The target is the large ribosomal RNA subunit accumulation protein YceD from Sutterella.

Target sequence: MQTIDIFEFARRRQTLSGTISVADMPQLSAFLADTTGEIRWFAEGLGERRGRPAARLEIEGEVAMPCAFCNGPVPTEVYSDAVFLVVKTEAEADAIPVDEDEEDEEVTVGSNRFSIAAWVEEEAILSLPATTSHDEGCEGTEVFEEKRAEEEAAEERAREERPNPFAALAGLKTGR

Starting minibinder sequence: SNDLEKFMRRPRVQRLVKKTMKEGQELTDEYMEKMDNEESDDDREMLFMEFMMELMAFMKRFMDILEVLQ

Backbone model:
């Protein structure tokens, strides 16, 4: 995957697009059930926003997320469409205020050797749902149901099959 | 520490936290509704265990993403 000068990319309102296999994104893959799938991306320079170089990144893809109950694959859509203000340093990024009422502009530290693949991978990671699960009937949930039912049946059998060891003796010894 | 405070104040981290809190509330609301609609005590206990499993997966993913961002 190539690098770009993201400041020139933004200023000149350039566009690029591509597709990256999940198998080629090791940080993203660590969150997934397997490496199937791909992320399609589109990047667009916007000139300036709020006095800073700006670029848009849109990603769309399908990945396999692990189920919270069984860890098996859950087909999951990944999507993001965000505008990034491009700054020169982490200190500048830290200085941009975060306001709950502001637009959804993101901030990235740019360079003249800016990795598109790293940019796409981070956005994909941040766009993953917090948890995923299969619909009803997943093996993990069935194990909980079976274990509880077995415990209840075992308790009932134990209660019924555990006669009072003194029942016969109590009738004879107390005779009262 | 100052390094952890600076990291947690970064705009990307703050937006992740906000997204995570919103999704956590949605997960909680979903399971509270399911448990409120369930009449069986045993089935409500099952739903609670399912909620706890999803919550654990939720927290693990959040912590893993924070590690990637640092």
């Amino acid at each position: 995957m190539q690098t770009i000068d993201i400041f020139e990319f933004a200023r000149r309102r350039q566009t690029l697009s591509g597709t990256i296999s999940v198998a080629d994104m090791p940080q993203l893959s660590a969150f997934l059930a397997d490496t199937t799938g791909e992320i399609r991306w589109f990047a667009e320079g916007l000139g300036e926003r709020r006095g800073r170089p700006a670029a848009r990144l849109e990603i769309e893809g399908e990945v396999a997320m692990p189920c919270a109950f069984c860890n098996g694959p859950v087909p999951t859509e990944v999507y993001s469409d965000a505008v990034f203000l491009v700054v020169k340093t982490e200190a500048e990024a830290d200085a941009i205020p975060v306001d709950e009422d502001e637009e959804d502009e993101e901030v990235t530290v740019g360079s003249n050797r800016f990795s598109i693949a790293a940019w796409v991978e981070e956005e994909a990671i941040l766009s993953l749902p917090a948890t995923t699960s299969h619909d009803e009937g997943c093996e993990g949930t069935e194990v909980f149901e079976e274990k509880r039912a077995e415990e209840e049946a075992a308790e009932e059998r134990a209660r019924e099959e555990r006669p009072n060891p003194f029942a016969a003796l109590a009738g004879l010894k107390t005779g009262r | 520490s100052n390094d952890l405070e600076k990291f947690m104040r970064r705009p990307r981290v703050q937006r992740l936290v906000k997204k995570t809190m919103k999704e956590g509330q949605e997960l909680t609301d979903e399971y509270m509704e399911k448990m409120d609609n369930e009449e069986s005590d045993d089935d409500r206990e099952m739903l609670f265990m399912e909620f706890m499993m999803e919550l654990m997966a939720f927290m693990k993913r959040f912590m893993d993403i924070l590690e990637v961002l640092q």

All structures and changes in binding described here are computed predictions, not measurements.

The first design carries Arg15Gly in the binder's second helix, where the arginine lies against target Glu106 and forms a salt bridge with it. Predicted binding is essentially unchanged, and the starting sequence remains the reference. Glycine makes no stable contact, and binder Leu16 leaves target Leu126, so the salt bridge appears dispensable.

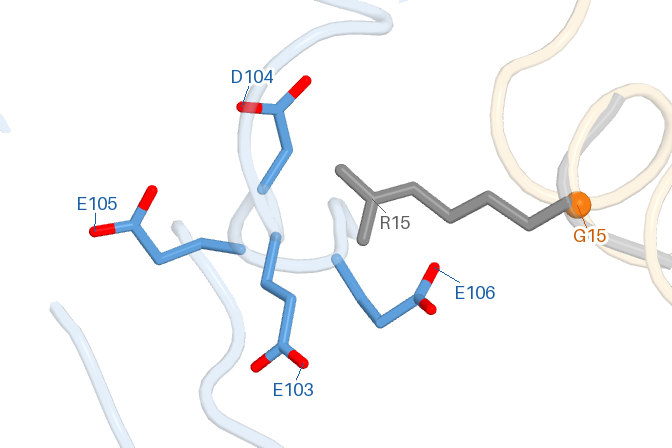
Arg15Gly beside target Glu105 and Glu106, with the old side chain in gray, the new one in orange and target residues in blue. In every panel, a dashed line is a polar contact in that particular model; the text counts only contacts that most of the models share.

Glu54Asn, in the third helix, replaces a glutamate that rests on target Phe69 and hydrogen-bonds to Thr131 and Ser133. The modelled interface deteriorates. Asparagine keeps only the bond to Thr131, and binder Met53 loses target Phe144. The shorter side chain probably cannot cover Phe69.

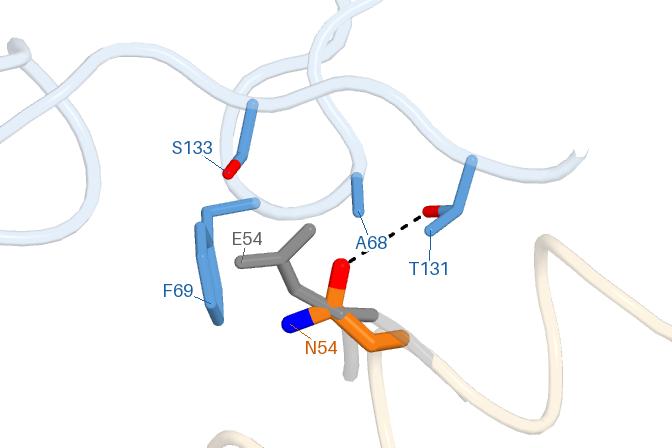
Glu54Asn with target Phe69, Thr131 and Ser133.

Arg12Pro and Gln14His are made together in the second helix. Arg12 forms salt bridges with target Glu106, Glu122 and Glu123, while Gln14 touches target Val98. The design comes out about level in the prediction. Histidine stays on Val98 and proline rests on Glu122, while binder Pro11 and Lys19 gain target Val107 and Leu126, respectively. This added packing may offset the lost charge pairs.

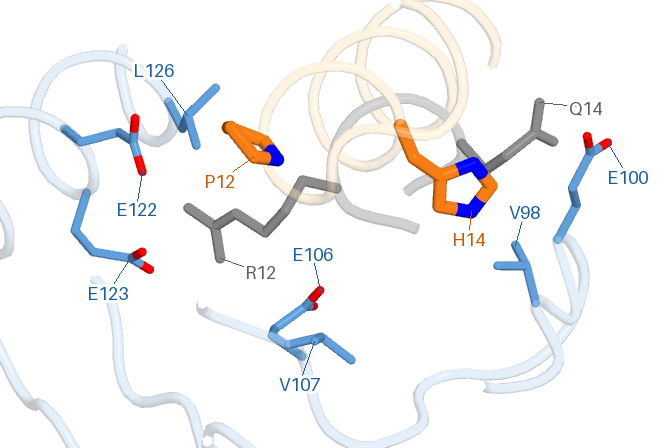
Arg12Pro and Gln14His with target Val98, Glu106, Glu122 and Glu123.

Arg61Ala and Ile65Leu alter the third helix. Arg61 lies against target Phe31, Met65 and Ala130 and hydrogen-bonds to the backbone of Pro129 and Ala130; binder Ile65 contacts target Phe31 and Ile125. Predicted affinity decreases sharply. Leucine keeps both partners, but alanine reaches only Ala130, against which binder Glu23 no longer packs. Losing the arginine's network is a likely cause, although that edit is not tested alone.

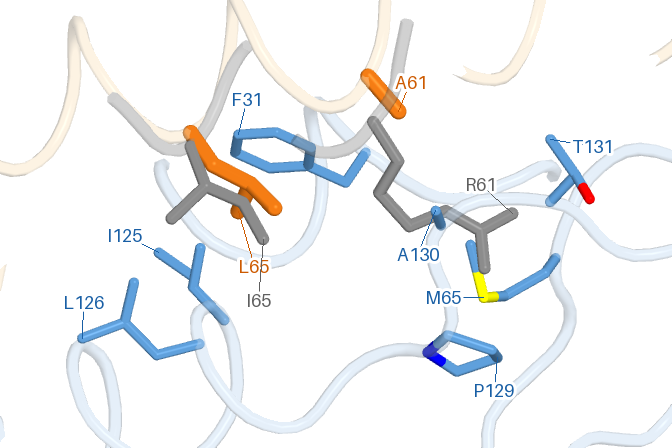
Arg61Ala and Ile65Leu with target Phe31, Met65, Ile125, Pro129 and Ala130.

Ile65Tyr puts an aromatic ring in place of the isoleucine that touches target Phe31 and Ile125. The edit is predicted to weaken binding. Tyrosine keeps Phe31, exchanges Ile125 for Leu128 and hydrogen-bonds to the Pro129 backbone, while binder Met46 loses target Phe144. The new bond apparently does not make up for a poorer fit in this hydrophobic patch.

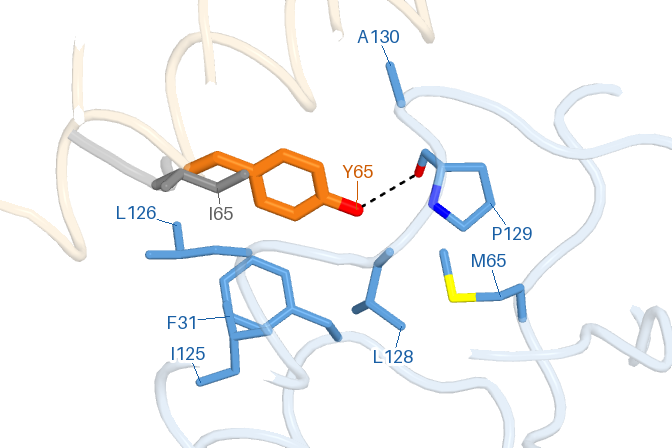
Ile65Tyr with target Phe31, Ile125, Leu128 and Pro129.

Arg15Lys and Glu54Asp both preserve charge. The arginine pairs with target Glu106, and the glutamate contacts target Phe69, Thr131 and Ser133. This design comes out behind in the prediction. Lysine bonds instead to the backbone of target Glu105, and aspartate keeps Phe69 without the hydrogen bonds. Binder Leu16 and Glu23 also lose contacts. Since position 15 tolerates glycine, the shortening at 54 is the likelier cause.

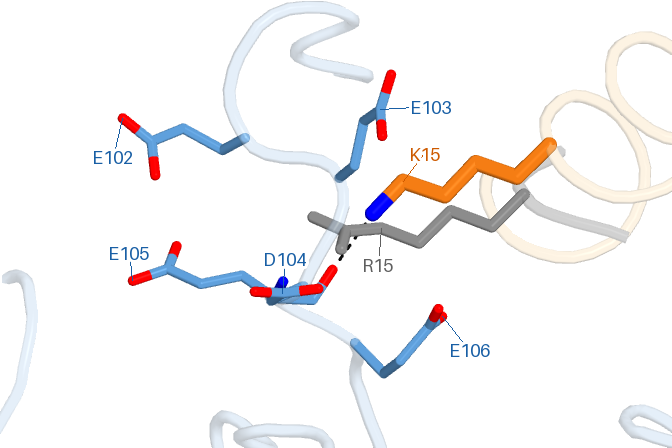
Arg15Lys with target Glu105 and Glu106.

Ile65Leu is next made alone, changing only the branching of the side chain against target Phe31 and Ile125. Predicted binding is reduced. Leucine touches the same residues, so the contacts do not explain the loss, though isoleucine's shape may fit more closely. This edit may therefore account for part of the larger loss seen together with Arg61Ala.

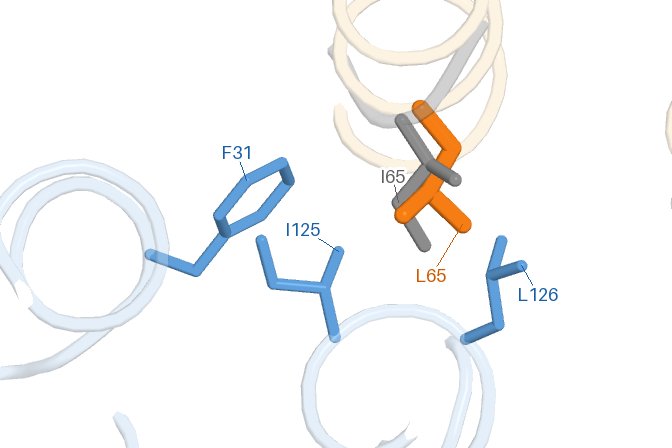
Ile65Leu with target Phe31, Ile125 and Leu126.

Asp42Glu lengthens a third-helix residue that only grazes target Arg148. Predicted affinity holds about steady, and the starting sequence is still the reference. The glutamate lies near the like-charged target Glu155, at little apparent cost, perhaps because the position is peripheral.

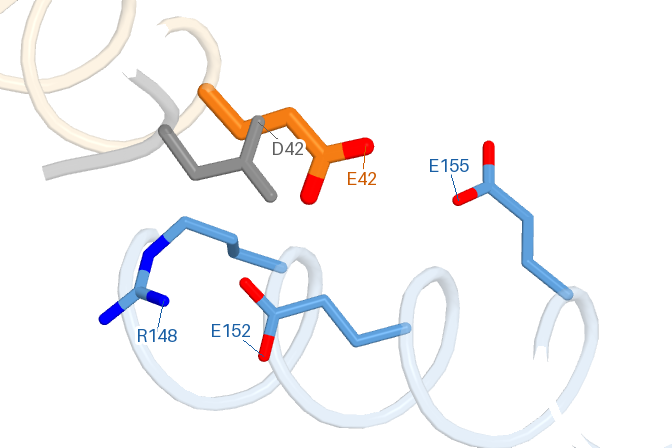
Asp42Glu with target Arg148, Glu152 and Glu155.

Arg12Pro is now paired with Ala57Asn. The arginine bridges to target Glu106, Glu122 and Glu123, and the alanine, in the third helix, touches target Ala68. The modelled interface improves, and both edits enter the reference. Asparagine stays against Ala68 and hydrogen-bonds to its backbone, while proline rests on Glu122. Binder Arg10 gains a salt bridge to target Glu90, and binder Pro11 and Lys19 again add packing. The earlier neutral design containing proline hints that the asparagine helps, but neither edit is isolated.

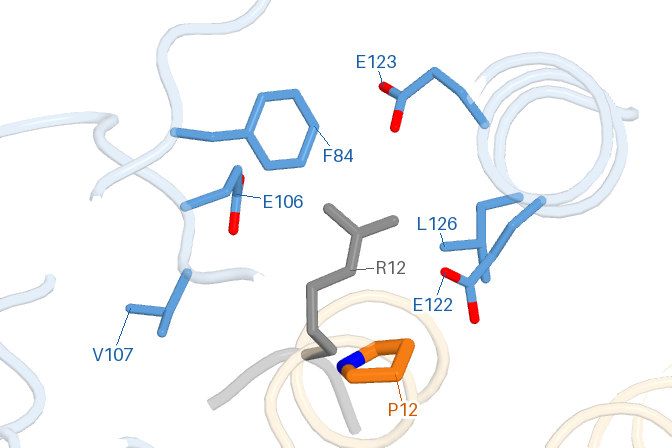
Arg12Pro with target Glu106, Val107, Glu122 and Glu123.

Leu27Tyr enlarges a second-helix residue that sits against target Thr131. Predicted binding is greatly reduced. Tyrosine finds no lasting contact, binder Glu54 loses its hydrogen bond to Thr131, and binder Arg61 comes off target Phe31. The ring may be too bulky here, disturbing the surrounding interface.

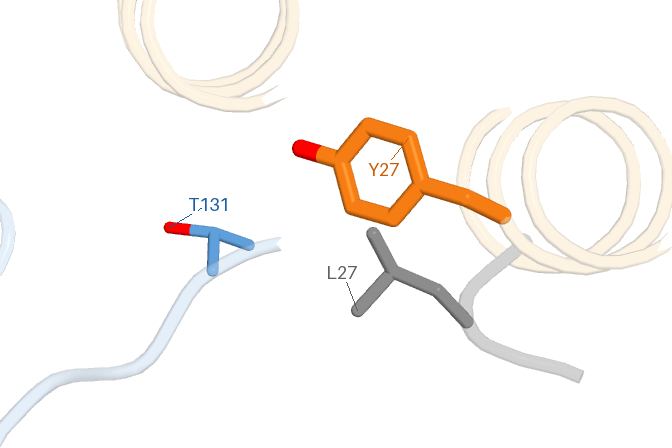
Leu27Tyr with target Thr131.

Pro12Ile and Ile65Leu replace the proline on target Glu122 and the isoleucine on target Phe31 and Ile125. The design comes out far behind in the prediction. Both positions keep their partners and Ile12 adds target Leu126, but the binder shifts, and its Lys19 and Glu23 lose their bonds to the backbone of target Leu128 and Ala130. Ile65Leu is unfavorable alone and probably contributes; the share of Pro12Ile is uncertain.

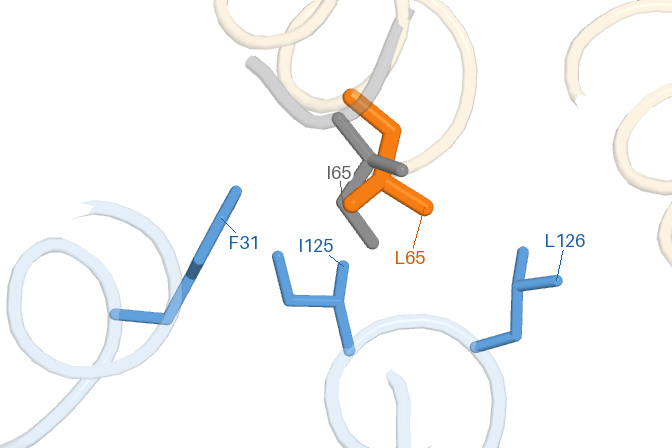
Ile65Leu beside target Phe31, Ile125 and Leu126.

Glu54Leu removes the charge from a residue that, in the current reference, touches target Ala68 and Phe69 and hydrogen-bonds to Thr131. Predicted affinity increases, and the edit is carried forward. Leucine lies against Phe69 and Thr131, and its backbone bonds to the latter. Binder Asn57 moves its hydrogen bond from Ala68 to Thr131, and binder Arg61 gains one to target Thr132, although binder Leu27 and Met53 lose some packing. A nonpolar side chain plausibly covers Phe69 without the cost of burying a carboxylate.

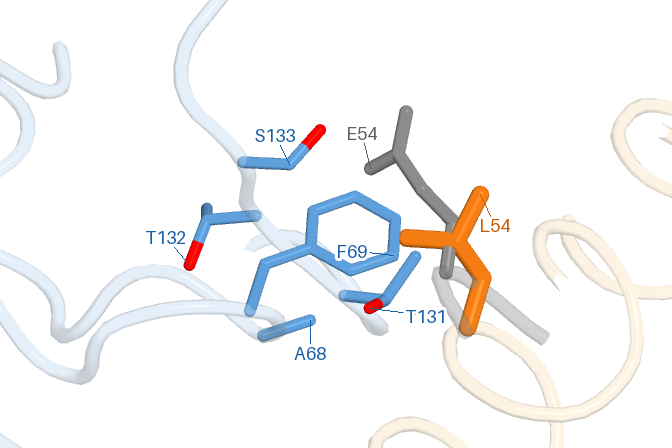
Glu54Leu with target Ala68, Phe69, Thr131 and Thr132.

Leu54Trp places a much larger hydrophobic group where leucine meets target Phe69 and Thr131. The modelled interface deteriorates markedly. Tryptophan touches only Thr131 and the binder moves, separating its Glu23 from target Ala130 and its Asn57 from target Ala68. The site seems to have too little room for an indole ring.

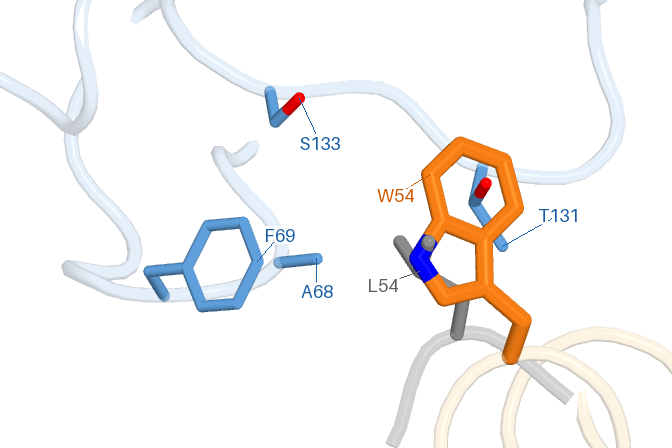
Leu54Trp with target Ala68, Phe69 and Thr131.

Phe58Ile substitutes a smaller, branched side chain for a third-helix ring that contacts target Ala130. The edit is predicted to strengthen binding and joins the reference. Isoleucine reaches both Ala130 and Thr131, and binder Arg15 gains contact with target Leu126. The compact residue may let the helix settle closer to this target loop.

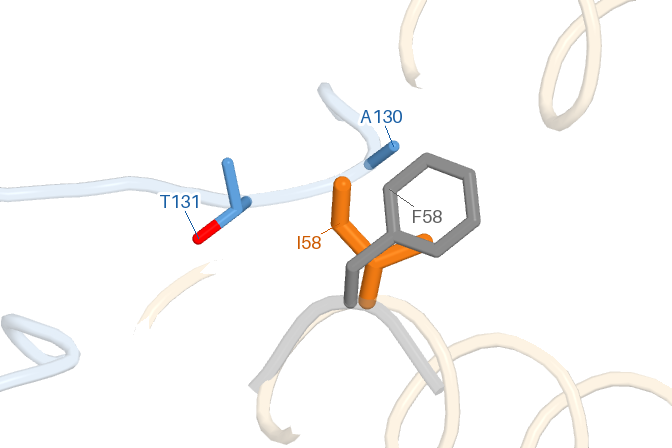
Phe58Ile with target Ala130 and Thr131.

Asp43Glu extends the third-helix acid that forms a salt bridge with target Arg148. Predicted binding is about the same, so the reference keeps aspartate. Glutamate retains the bridge and adds packing against Arg148, suggesting that either length serves the charge pair.

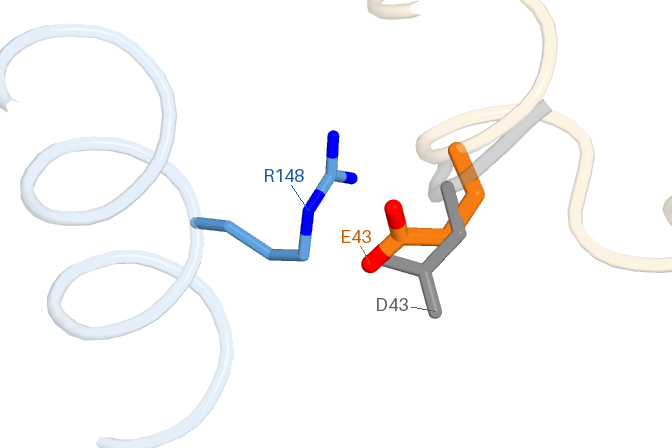
Asp43Glu with target Arg148.

Asn57Asp introduces a charge where asparagine touches target Ala68 and Thr131 and hydrogen-bonds to the threonine. The prediction shows little difference, and asparagine stays. Aspartate makes the same contacts, probably because it has a similar shape and can also accept a hydrogen bond.

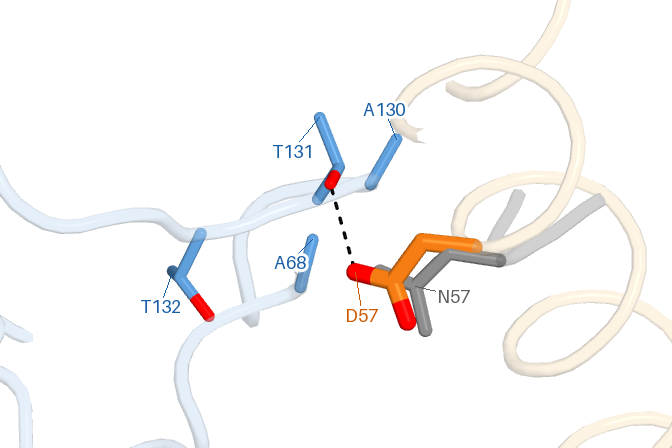
Asn57Asp with target Ala68 and Thr131.

Leu54Asn exchanges the leucine on target Phe69 for a polar residue of similar size. Predicted affinity decreases steeply. Asparagine holds no stable contact and the binder is displaced, with its Lys19 and Glu23 losing their bonds to the target backbone. As with Glu54Asn and Leu54Trp, the loss of packing against Phe69 is a likely cause.

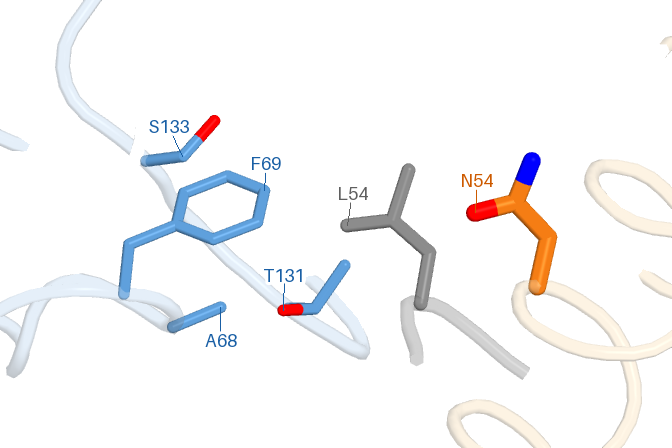
Leu54Asn with target Ala68, Phe69 and Thr131.

The best design overall carries Arg12Pro, Glu54Leu, Ala57Asn and Phe58Ile. It comes out far ahead of the starting sequence in the prediction, and its interface is modelled with confidence.

Final sequence: SNDLEKFMRRPPVQRLVKKTMKEGQELTDEYMEKMDNEESDDDREMLFMEFMMLLMNIMKRFMDILEVLQ

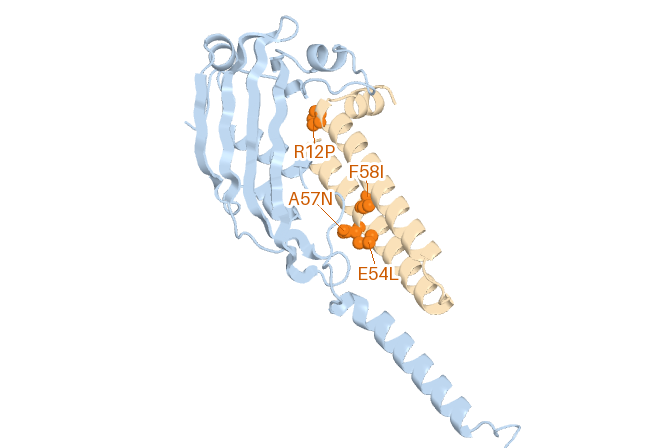
The whole final complex, with the target in pale blue, the binder in pale orange and the side chains that differ from the start as orange spheres.

The predictions favor a binder whose third helix fits closely against target Ala68, Phe69 and the loop from Pro129 to Thr132. Medium-sized aliphatic residues do best at binder positions 54 and 58, with leucine on Phe69 and isoleucine on Ala130 and Thr131. Position 57 accepts a small hydrogen-bonding residue, either asparagine or aspartate. Arginine appears worth keeping at 61, where it combines packing with hydrogen bonds to the loop, and isoleucine is preferred at 65, against target Phe31 and Ile125.

On the binder's second helix, Lys19 and Glu23 bond to the target backbone, and one or both bonds disappear in each design that shifts the binder. Outlying charges seem to matter less, since the models tolerate glycine at 15, proline at 12 in the pairs tried, and either acid at 42 or 43. The predictions disfavor tyrosine at 27, leucine or tyrosine at 65, and tryptophan, asparagine and probably aspartate at 54.